The target is an N-acetyltransferase from Actinomycetes.

Target sequence: MTTDRLIHTTPLDPLVVEVLADLEREYDDRYGDMFGQPASTEINRYPASTFSAPDGDFVVLVRDGRAVSAGAFMRMSETTVEVKRMWTHADFRGQGLARLILAELEAEAARRGHSIVELSTGPRQPEAVRLYLATGYTPLFDTSLTADEIVFHYFRKELA

Starting minibinder: GESEDDELKSKKRFFIEAQRFIRKLRKKKKEGMSREEIMKLIMKFAEKLDDDQFKRFIDLLRKFFDIDEEEVEELIKVRQQ

Predicted complex (target, then binder):
């Protein structure tokens, strides 16, 4: 019997260490040297406290003792959080798991009194773009740009 | 309201302009423009930014252009003068 649990944790959790290692590999595979630096530079930019209570959060979906999807947010202001580190294990994609993670992050941000969620994602993340459009995010970029023209996608959503 | 719609439009315009600018920087770097010349272009673009736009611009450069922290410190110093 498969048992799914959403946990709220920190980057110091061994499960999150593994998630970030896999995310780093995925970013390096997708982007190579496109931005002139390895994915590890961005992944390691922030101290663990940035994605930990009370200011941030790191959410992991655990199935049979392993992380299968995850995401985090950091506090930008009293009104605004930025979602980062969205990840779904390659073997578990196509099951709506990223949507569950995003909904949990939004609910937690709202419980803490935030009203706005912002995020950015790179040009080679079409599944992320589809997710954000389907879940009510407003694109803050020229949507007529082709994949070869776009550098980043920036999104914003006002929480209910 | 009407004020919120204007703010959102202004924010969207900023991100569109920032993206166009970062595309230009990446092209200039690929063509062999020196880091000193690239930094001059960045400083000129940043002159017109308010404080919130500047913070967001720096974050975009960190993520999508490979600006290092010494270069970020230089941008901050120039702006404070």
């Amino acid at each position: 019997m498969t048992t799914d649990r959403l946990i709220h944790t920190t980057p110091l959790d061994p499960l999150v260490v593994e998630v970030l290692a896999d995310l780093e590999r995925e970013y390096d595979d997708r982007y190579g040297d496109m931005f002139g630096q390895p994915a590890s530079t961005e992944i390691n930019r922030y101290p663990a406290s940035t994605f930990s209570a009370p200011d941030g959060d790191f959410v992991v979906l655990v199935r049979d003792g392993r992380a299968v999807s995850a995401g985090a947010f950091m506090r930008m202001s009293e009104t605004t959080v930025e979602v980062k580190r969205m990840w779904t294990h390659a073997d578990f994609r196509g099951q709506g798991l990223a949507r569950l993670i995003l909904a949990e992050l939004e609910a937690e941000a709202a419980r803490r009194g935030h009203s706005i969620v912002e995020l950015s994602t790179g040009p080679r993340q079409p599944e992320a773009v589809r997710l954000y459009l389907a879940t009510g995010y407003t694109p803050l970029f020229d949507t007529s740009l082709t994949a070869d023209e776009i550098v980043f996608h920036y999104f914003r959503k006002e929480l209910a | 309201g009407e004020s919120e719609d204007d703010e959102l439009k202004s924010k969207k315009r900023f991100f569109i302009e920032a993206q166009r600018f970062i595309r230009k920087l990446r092209k200039k770097k690929k063509e062999g423009m020196s880091r000193e010349e690239i930094m001059k272009l960045i400083m000129k673009f940043a002159e017109k930014l308010d404080d919130d736009q500047f913070k967001r611009f720096i974050d975009l450069l960190r993520k999508f252009f490979d600006i290092d922290e010494e270069e970020v410190e230089e941008l901050i110093k120039v702006r404070q003068q």

All structures and binding effects described here are computed predictions, not measurements.

## Step 1

Q: What does K11M+Q19L, in binder helix 1, do to the starting design?

A: The modelled interaction gets much weaker, so the starting design remains the baseline. Binder Lys11 forms a salt bridge with target Glu118, and binder Gln19 hydrogen-bonds to the target backbone at Val151 and Phe152. The nonpolar replacements can do neither, and the binder shifts position. Either loss could be responsible.

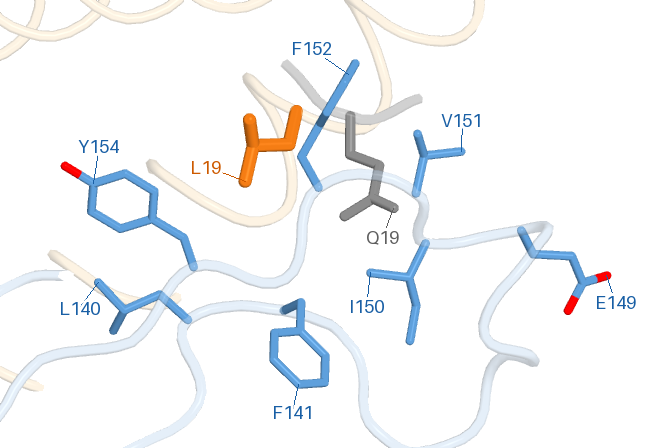
Q19L near target Ile150, Val151 and Phe152, with the old side chain gray, the new one orange and the target blue. Throughout, dashed lines are the polar contacts of just the one model drawn; the text counts only contacts that most of the models share.

## Step 2

Q: How does R26L+R56Y, replacing arginines in helices 1 and 3, fare?

A: This variant is much less likely to bind, by the model, and is dropped. Binder Leu26 loses the arginine's contact with target Phe35. Binder Tyr56 rests against target Tyr154, which apparently does not make up for that loss and the broken salt bridge to target Glu118.

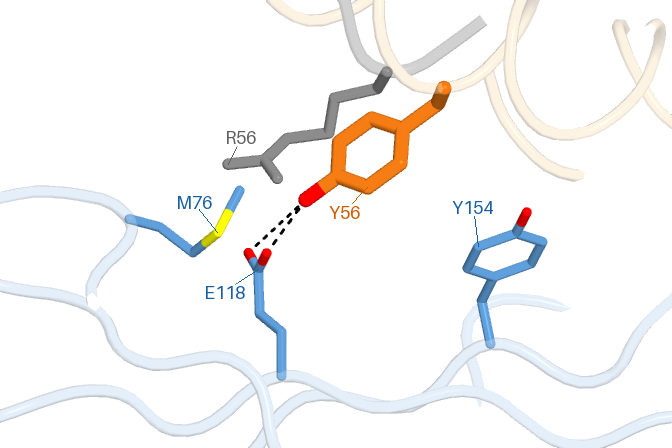
R56Y beside target Met76, Glu118 and Tyr154.

## Step 3

Q: What happens when L60I+F64I puts isoleucines into helix 3?

A: A much weaker binder is expected, and the baseline stands. Binder Phe64 nestles among target Phe35, Ser120, Thr121, Gly122, Val151 and Phe152, whereas isoleucine reaches only Val151 and Phe152. Binder residue 60 also moves from target Phe152 to Tyr154. An underfilled pocket is a plausible cause, though neither mutation is tested alone.

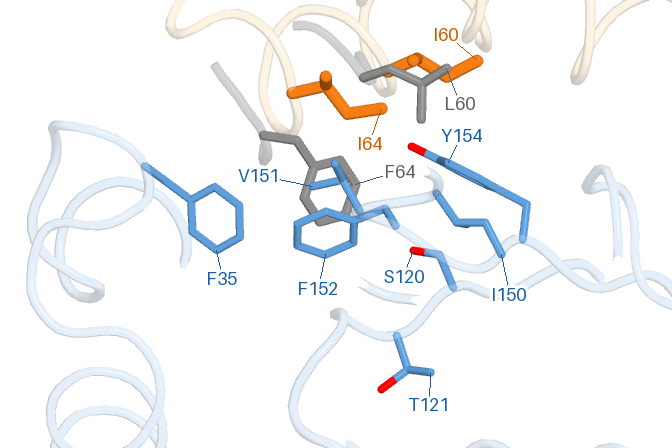
L60I+F64I with target Phe35, Ser120, Val151, Phe152 and Tyr154.

## Step 4

Q: What is the effect of F15K+Q19L, a turn apart on helix 1?

A: By the model, binding becomes far less likely, so neither mutation is kept. In the baseline, binder Phe15 covers target Leu140, Phe152 and Tyr154. Lysine would bring a charge to this hydrophobic patch, while binder Leu19 cannot make glutamine's hydrogen bonds. The variant cannot be placed reliably, so this reasoning rests on the old contacts.

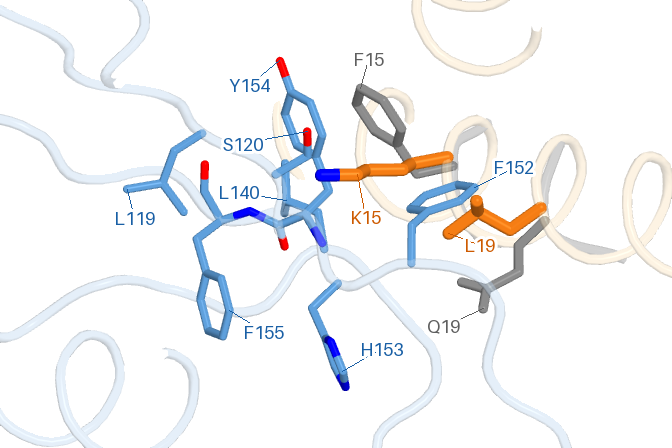
F15K+Q19L laid onto the baseline pose, near target Leu140, Phe152 and Tyr154.

## Step 5

Q: How does F15E+I22R, adding opposite charges to helix 1, compare?

A: The modelled interaction weakens sharply, and the pair is discarded. The new contacts are unknown because the binder's placement is uncertain. Binder Ile22 only grazes target Val151 and Phe152, so replacing the more engaged binder Phe15 with a charge seems the likelier cause.

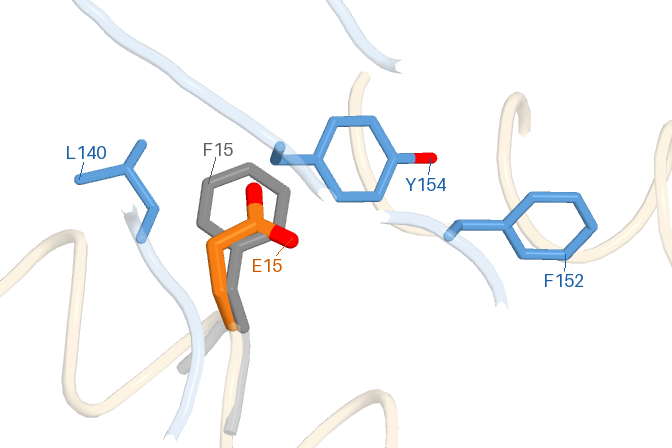
F15E with target Leu140, Phe152 and Tyr154.

## Step 6

Q: What follows from F15V+K63L, in helices 1 and 3?

A: The design is expected to be a far weaker binder, leaving the baseline unchanged. Valine may be too small for the patch around target Leu140. Leucine cannot reproduce binder Lys63's salt bridge to target Glu82 or its hydrogen bond to target Ser120. No dependable structure emerges to check either idea.

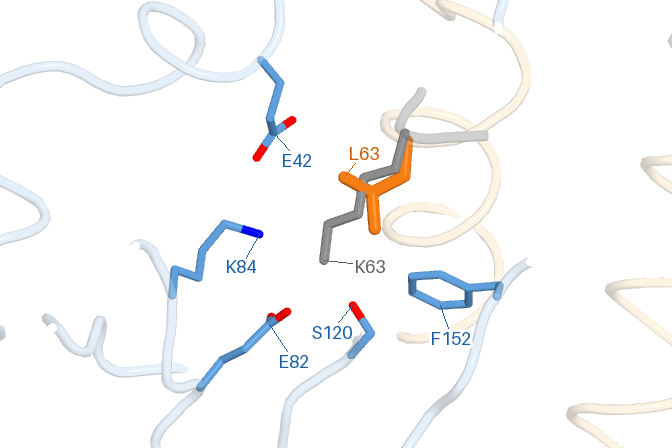
K63L near target Glu82, Lys84 and Ser120.

## Step 7

Q: K11L+D59K removes a lysine from helix 1 and adds one to helix 3. What results?

A: The modelled interaction gets stronger, and this becomes the baseline. Binder Leu11 gives up the salt bridge to target Glu118, but still touches target Leu140 and removes a positive charge near target Arg156. Binder Lys59 pairs with target Glu82, where aspartate has no lasting partner, and binder Lys63 gains a hydrogen bond to the backbone of target Ser120. Better charge matching at either mutated site may explain the gain.

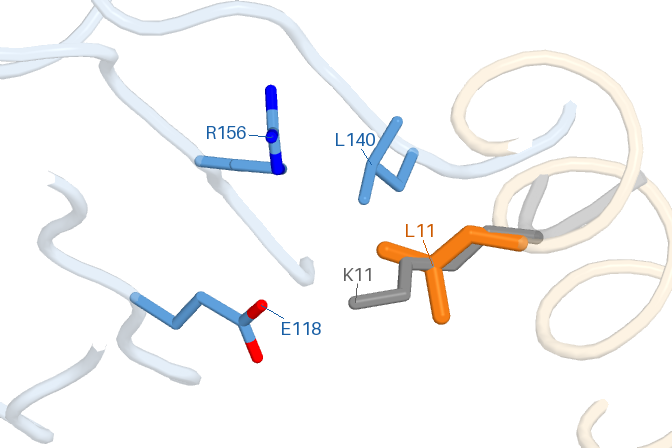
K11L among target Glu118, Leu140 and Arg156.

## Step 8

Q: What does F15L+R62Q, in helices 1 and 3, do to this baseline?

A: The variant is more likely to bind, by the model, and both mutations carry forward. Binder Leu15 keeps target Leu140 and Tyr154 within reach, though not Phe152. Binder Gln62 retains the backbone hydrogen bonds to target Gln37 and Arg45 without holding a positive charge beside the latter. That relief may contribute, even though binder Glu69 loses its salt bridge to the same arginine.

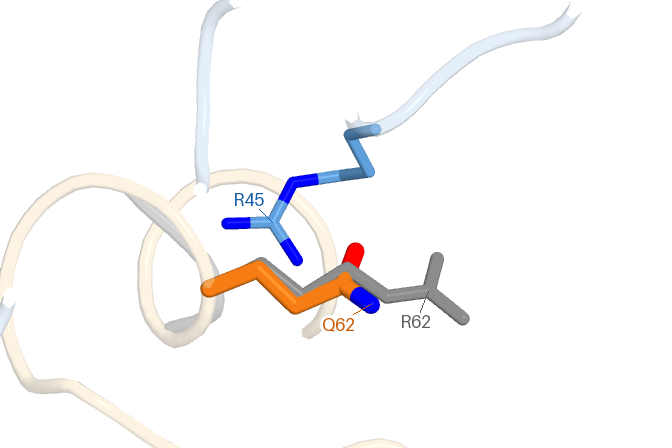
R62Q beside target Arg45.

## Step 9

Q: How does the design respond to M33V+F64Y, in a loop and helix 3?

A: Predicted binding is about the same, so the baseline stays. Binder residue 33 has no consistent contact in either form. Binder Tyr64 occupies much of phenylalanine's pocket and hydrogen-bonds to target Ser120 and the backbone of target Thr121. Binder Lys63 loses a hydrogen bond to that serine, so gains and losses may cancel.

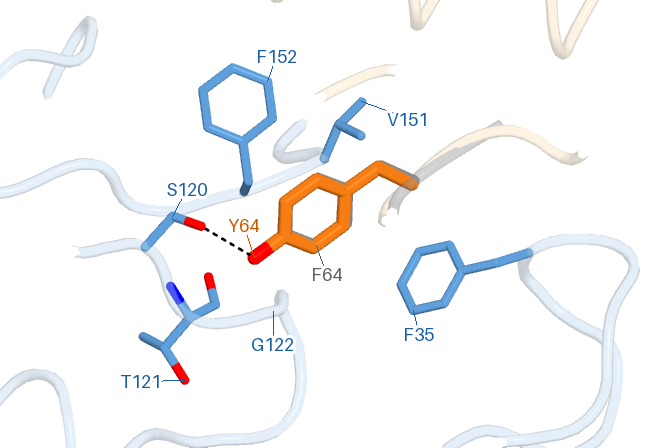
F64Y among target Phe35, Ser120, Thr121, Val151 and Phe152.

## Step 10

Q: What comes of L15M+R23S, both on helix 1?

A: A weaker binder is expected, and the mutations are set aside. Binder Met15 touches target Leu140 and Tyr154, as leucine does. Binder Ser23 keeps a hydrogen bond to the backbone of target Glu149 but loses arginine's packing against target Glu149 and Val151. Binder Gln19 also slips from target Val151 to Ile150. The contacts suggest that shortening residue 23 is the costlier change.

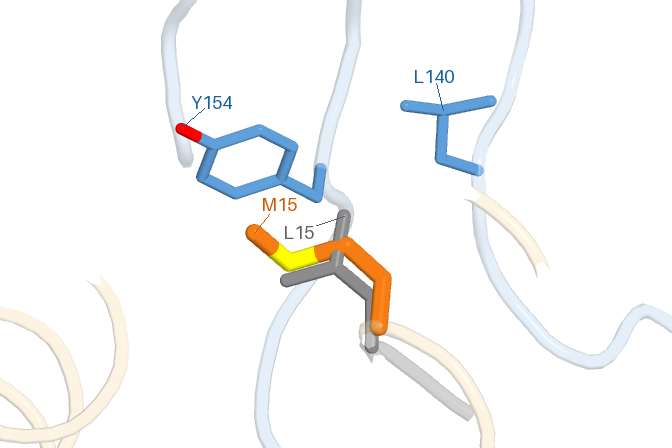
L15M against target Leu140 and Tyr154.

## Step 11

Q: What about the conservative helix 1 pair Q19N+R23K?

A: The modelled interaction hardly changes, and the baseline is retained. Binder Asn19 still hydrogen-bonds to the target backbone at Val151 and Phe152, while binder Lys23 reproduces arginine's contacts with target Glu149 and Val151. An amide and a long basic side chain appear sufficient here.

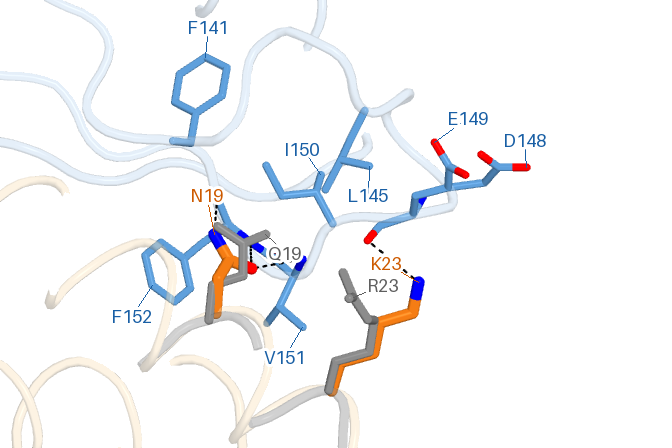
Q19N+R23K along target Glu149, Ile150, Val151 and Phe152.

## Step 12

Q: Where does L8K+I22L, also in helix 1, leave the design?

A: It is about as likely to bind, by the model, and is not adopted. Binder Lys8 still lies against target Arg156, but brings a like charge close and loses target Leu140. Binder Leu22 sits more fully against target Val151 and Phe152, perhaps offsetting that cost.

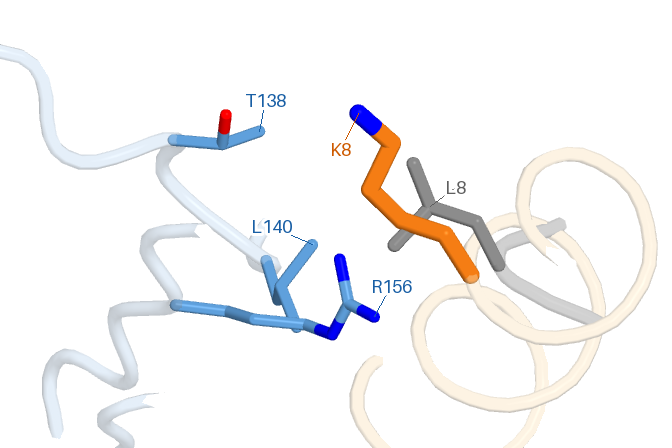
L8K near target Thr138, Leu140 and Arg156.

## Step 13

Q: What happens with K63R+F64Y, neighbors in helix 3?

A: The design is expected to bind about equally well, so the baseline holds. Binder Arg63 stays against target Glu42 and near target Lys84, but lacks lysine's hydrogen bonds to target Ser120. Binder Tyr64 bonds to that serine instead, which may compensate.

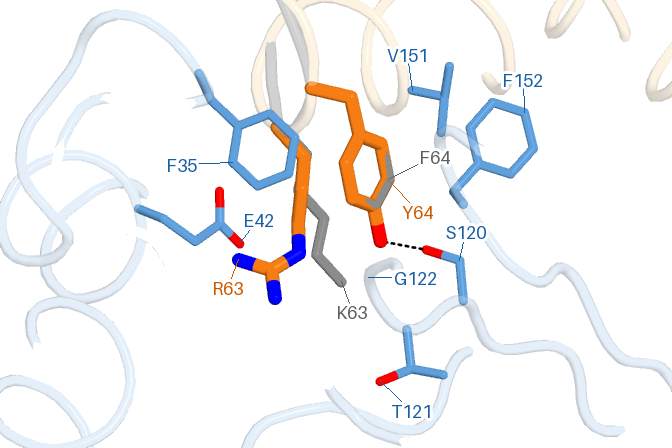
K63R+F64Y with target Phe35, Glu42, Ser120 and Phe152.

## Step 14

Q: How does K12H+K63P, in helices 1 and 3, turn out?

A: The modelled interaction gets weaker, and neither mutation is kept. Binder His12 maintains contact with target Leu140 and adds a hydrogen bond to the backbone of target Phe141. Binder Pro63 loses the bonds to target Ser120, and binder Phe64 pulls away from target Ser120, Thr121 and Gly122. Proline, which lacks a backbone NH, may distort the helix and unseat the neighboring ring.

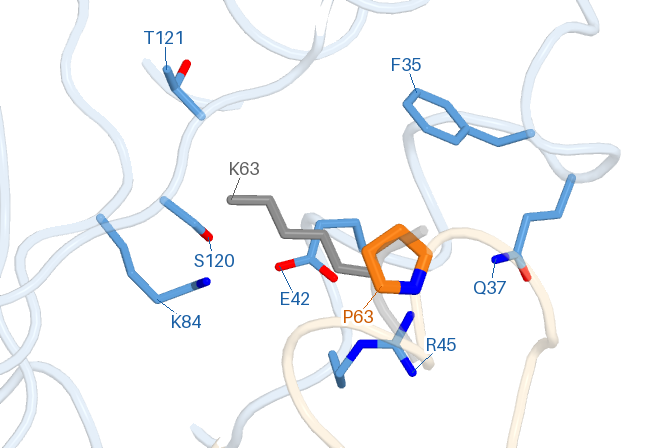
K63P near target Phe35, Gln37, Ser120 and Thr121.

## Step 15

Q: What does K12H+E69D, in helices 1 and 4, bring?

A: Predicted binding is essentially unchanged, and the baseline remains. Binder His12 touches target Leu140 as lysine does, and binder Asp69 only brushes target Arg45. Histidine thus seems tolerated, which points to proline as the problem in step 14.

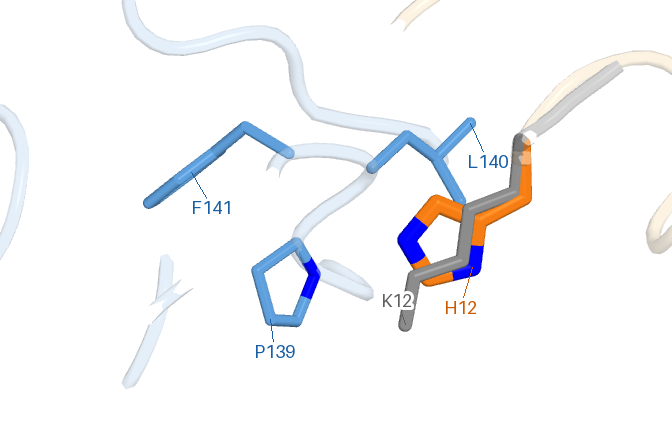
K12H beside target Pro139, Leu140 and Phe141.

## What the target wants

The best design overall carries K11L+D59K from step 7 and F15L+R62Q from step 8, and its interface is predicted with confidence.

Final sequence: GESEDDELKSLKRFLIEAQRFIRKLRKKKKEGMSREEIMKLIMKFAEKLDDDQFKRFIKLLQKFFDIDEEEVEELIKVRQQ

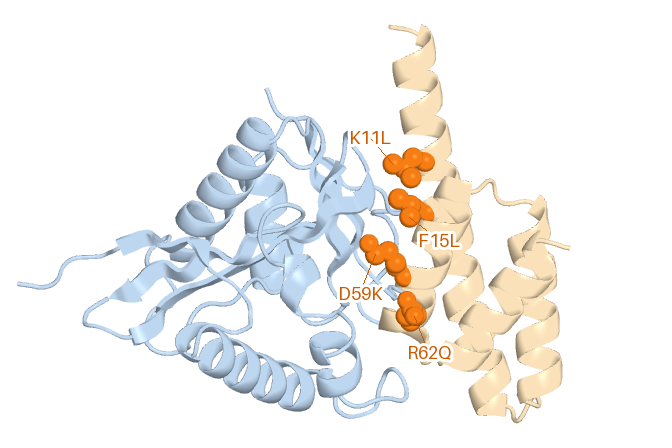
The final complex, with the target pale blue, the binder pale orange and the side chains that differ from the start as orange spheres.

Binder helices 1 and 3 carry the interface. On helix 1, the predictions favor leucines at 11 and 15 against target Leu140, an amide at 19 for the target backbone at Val151 and Phe152, and arginine or lysine at 23 along target Glu149.

On helix 3, they favor Arg56 and Lys59 opposite target Glu118 and Glu82, leucine at 60 against target Phe152 and Tyr154, and neutral glutamine at 62 beside target Arg45. Position 64 suits phenylalanine or tyrosine, with lysine at 63, or arginine when paired with that tyrosine.

The predictions argue against a charged or small residue at binder position 15, leucine at 19, serine at 23, proline at 63 and loss of the ring at 64. Because every mutation is tried in a pair, these preferences for single positions remain inferences.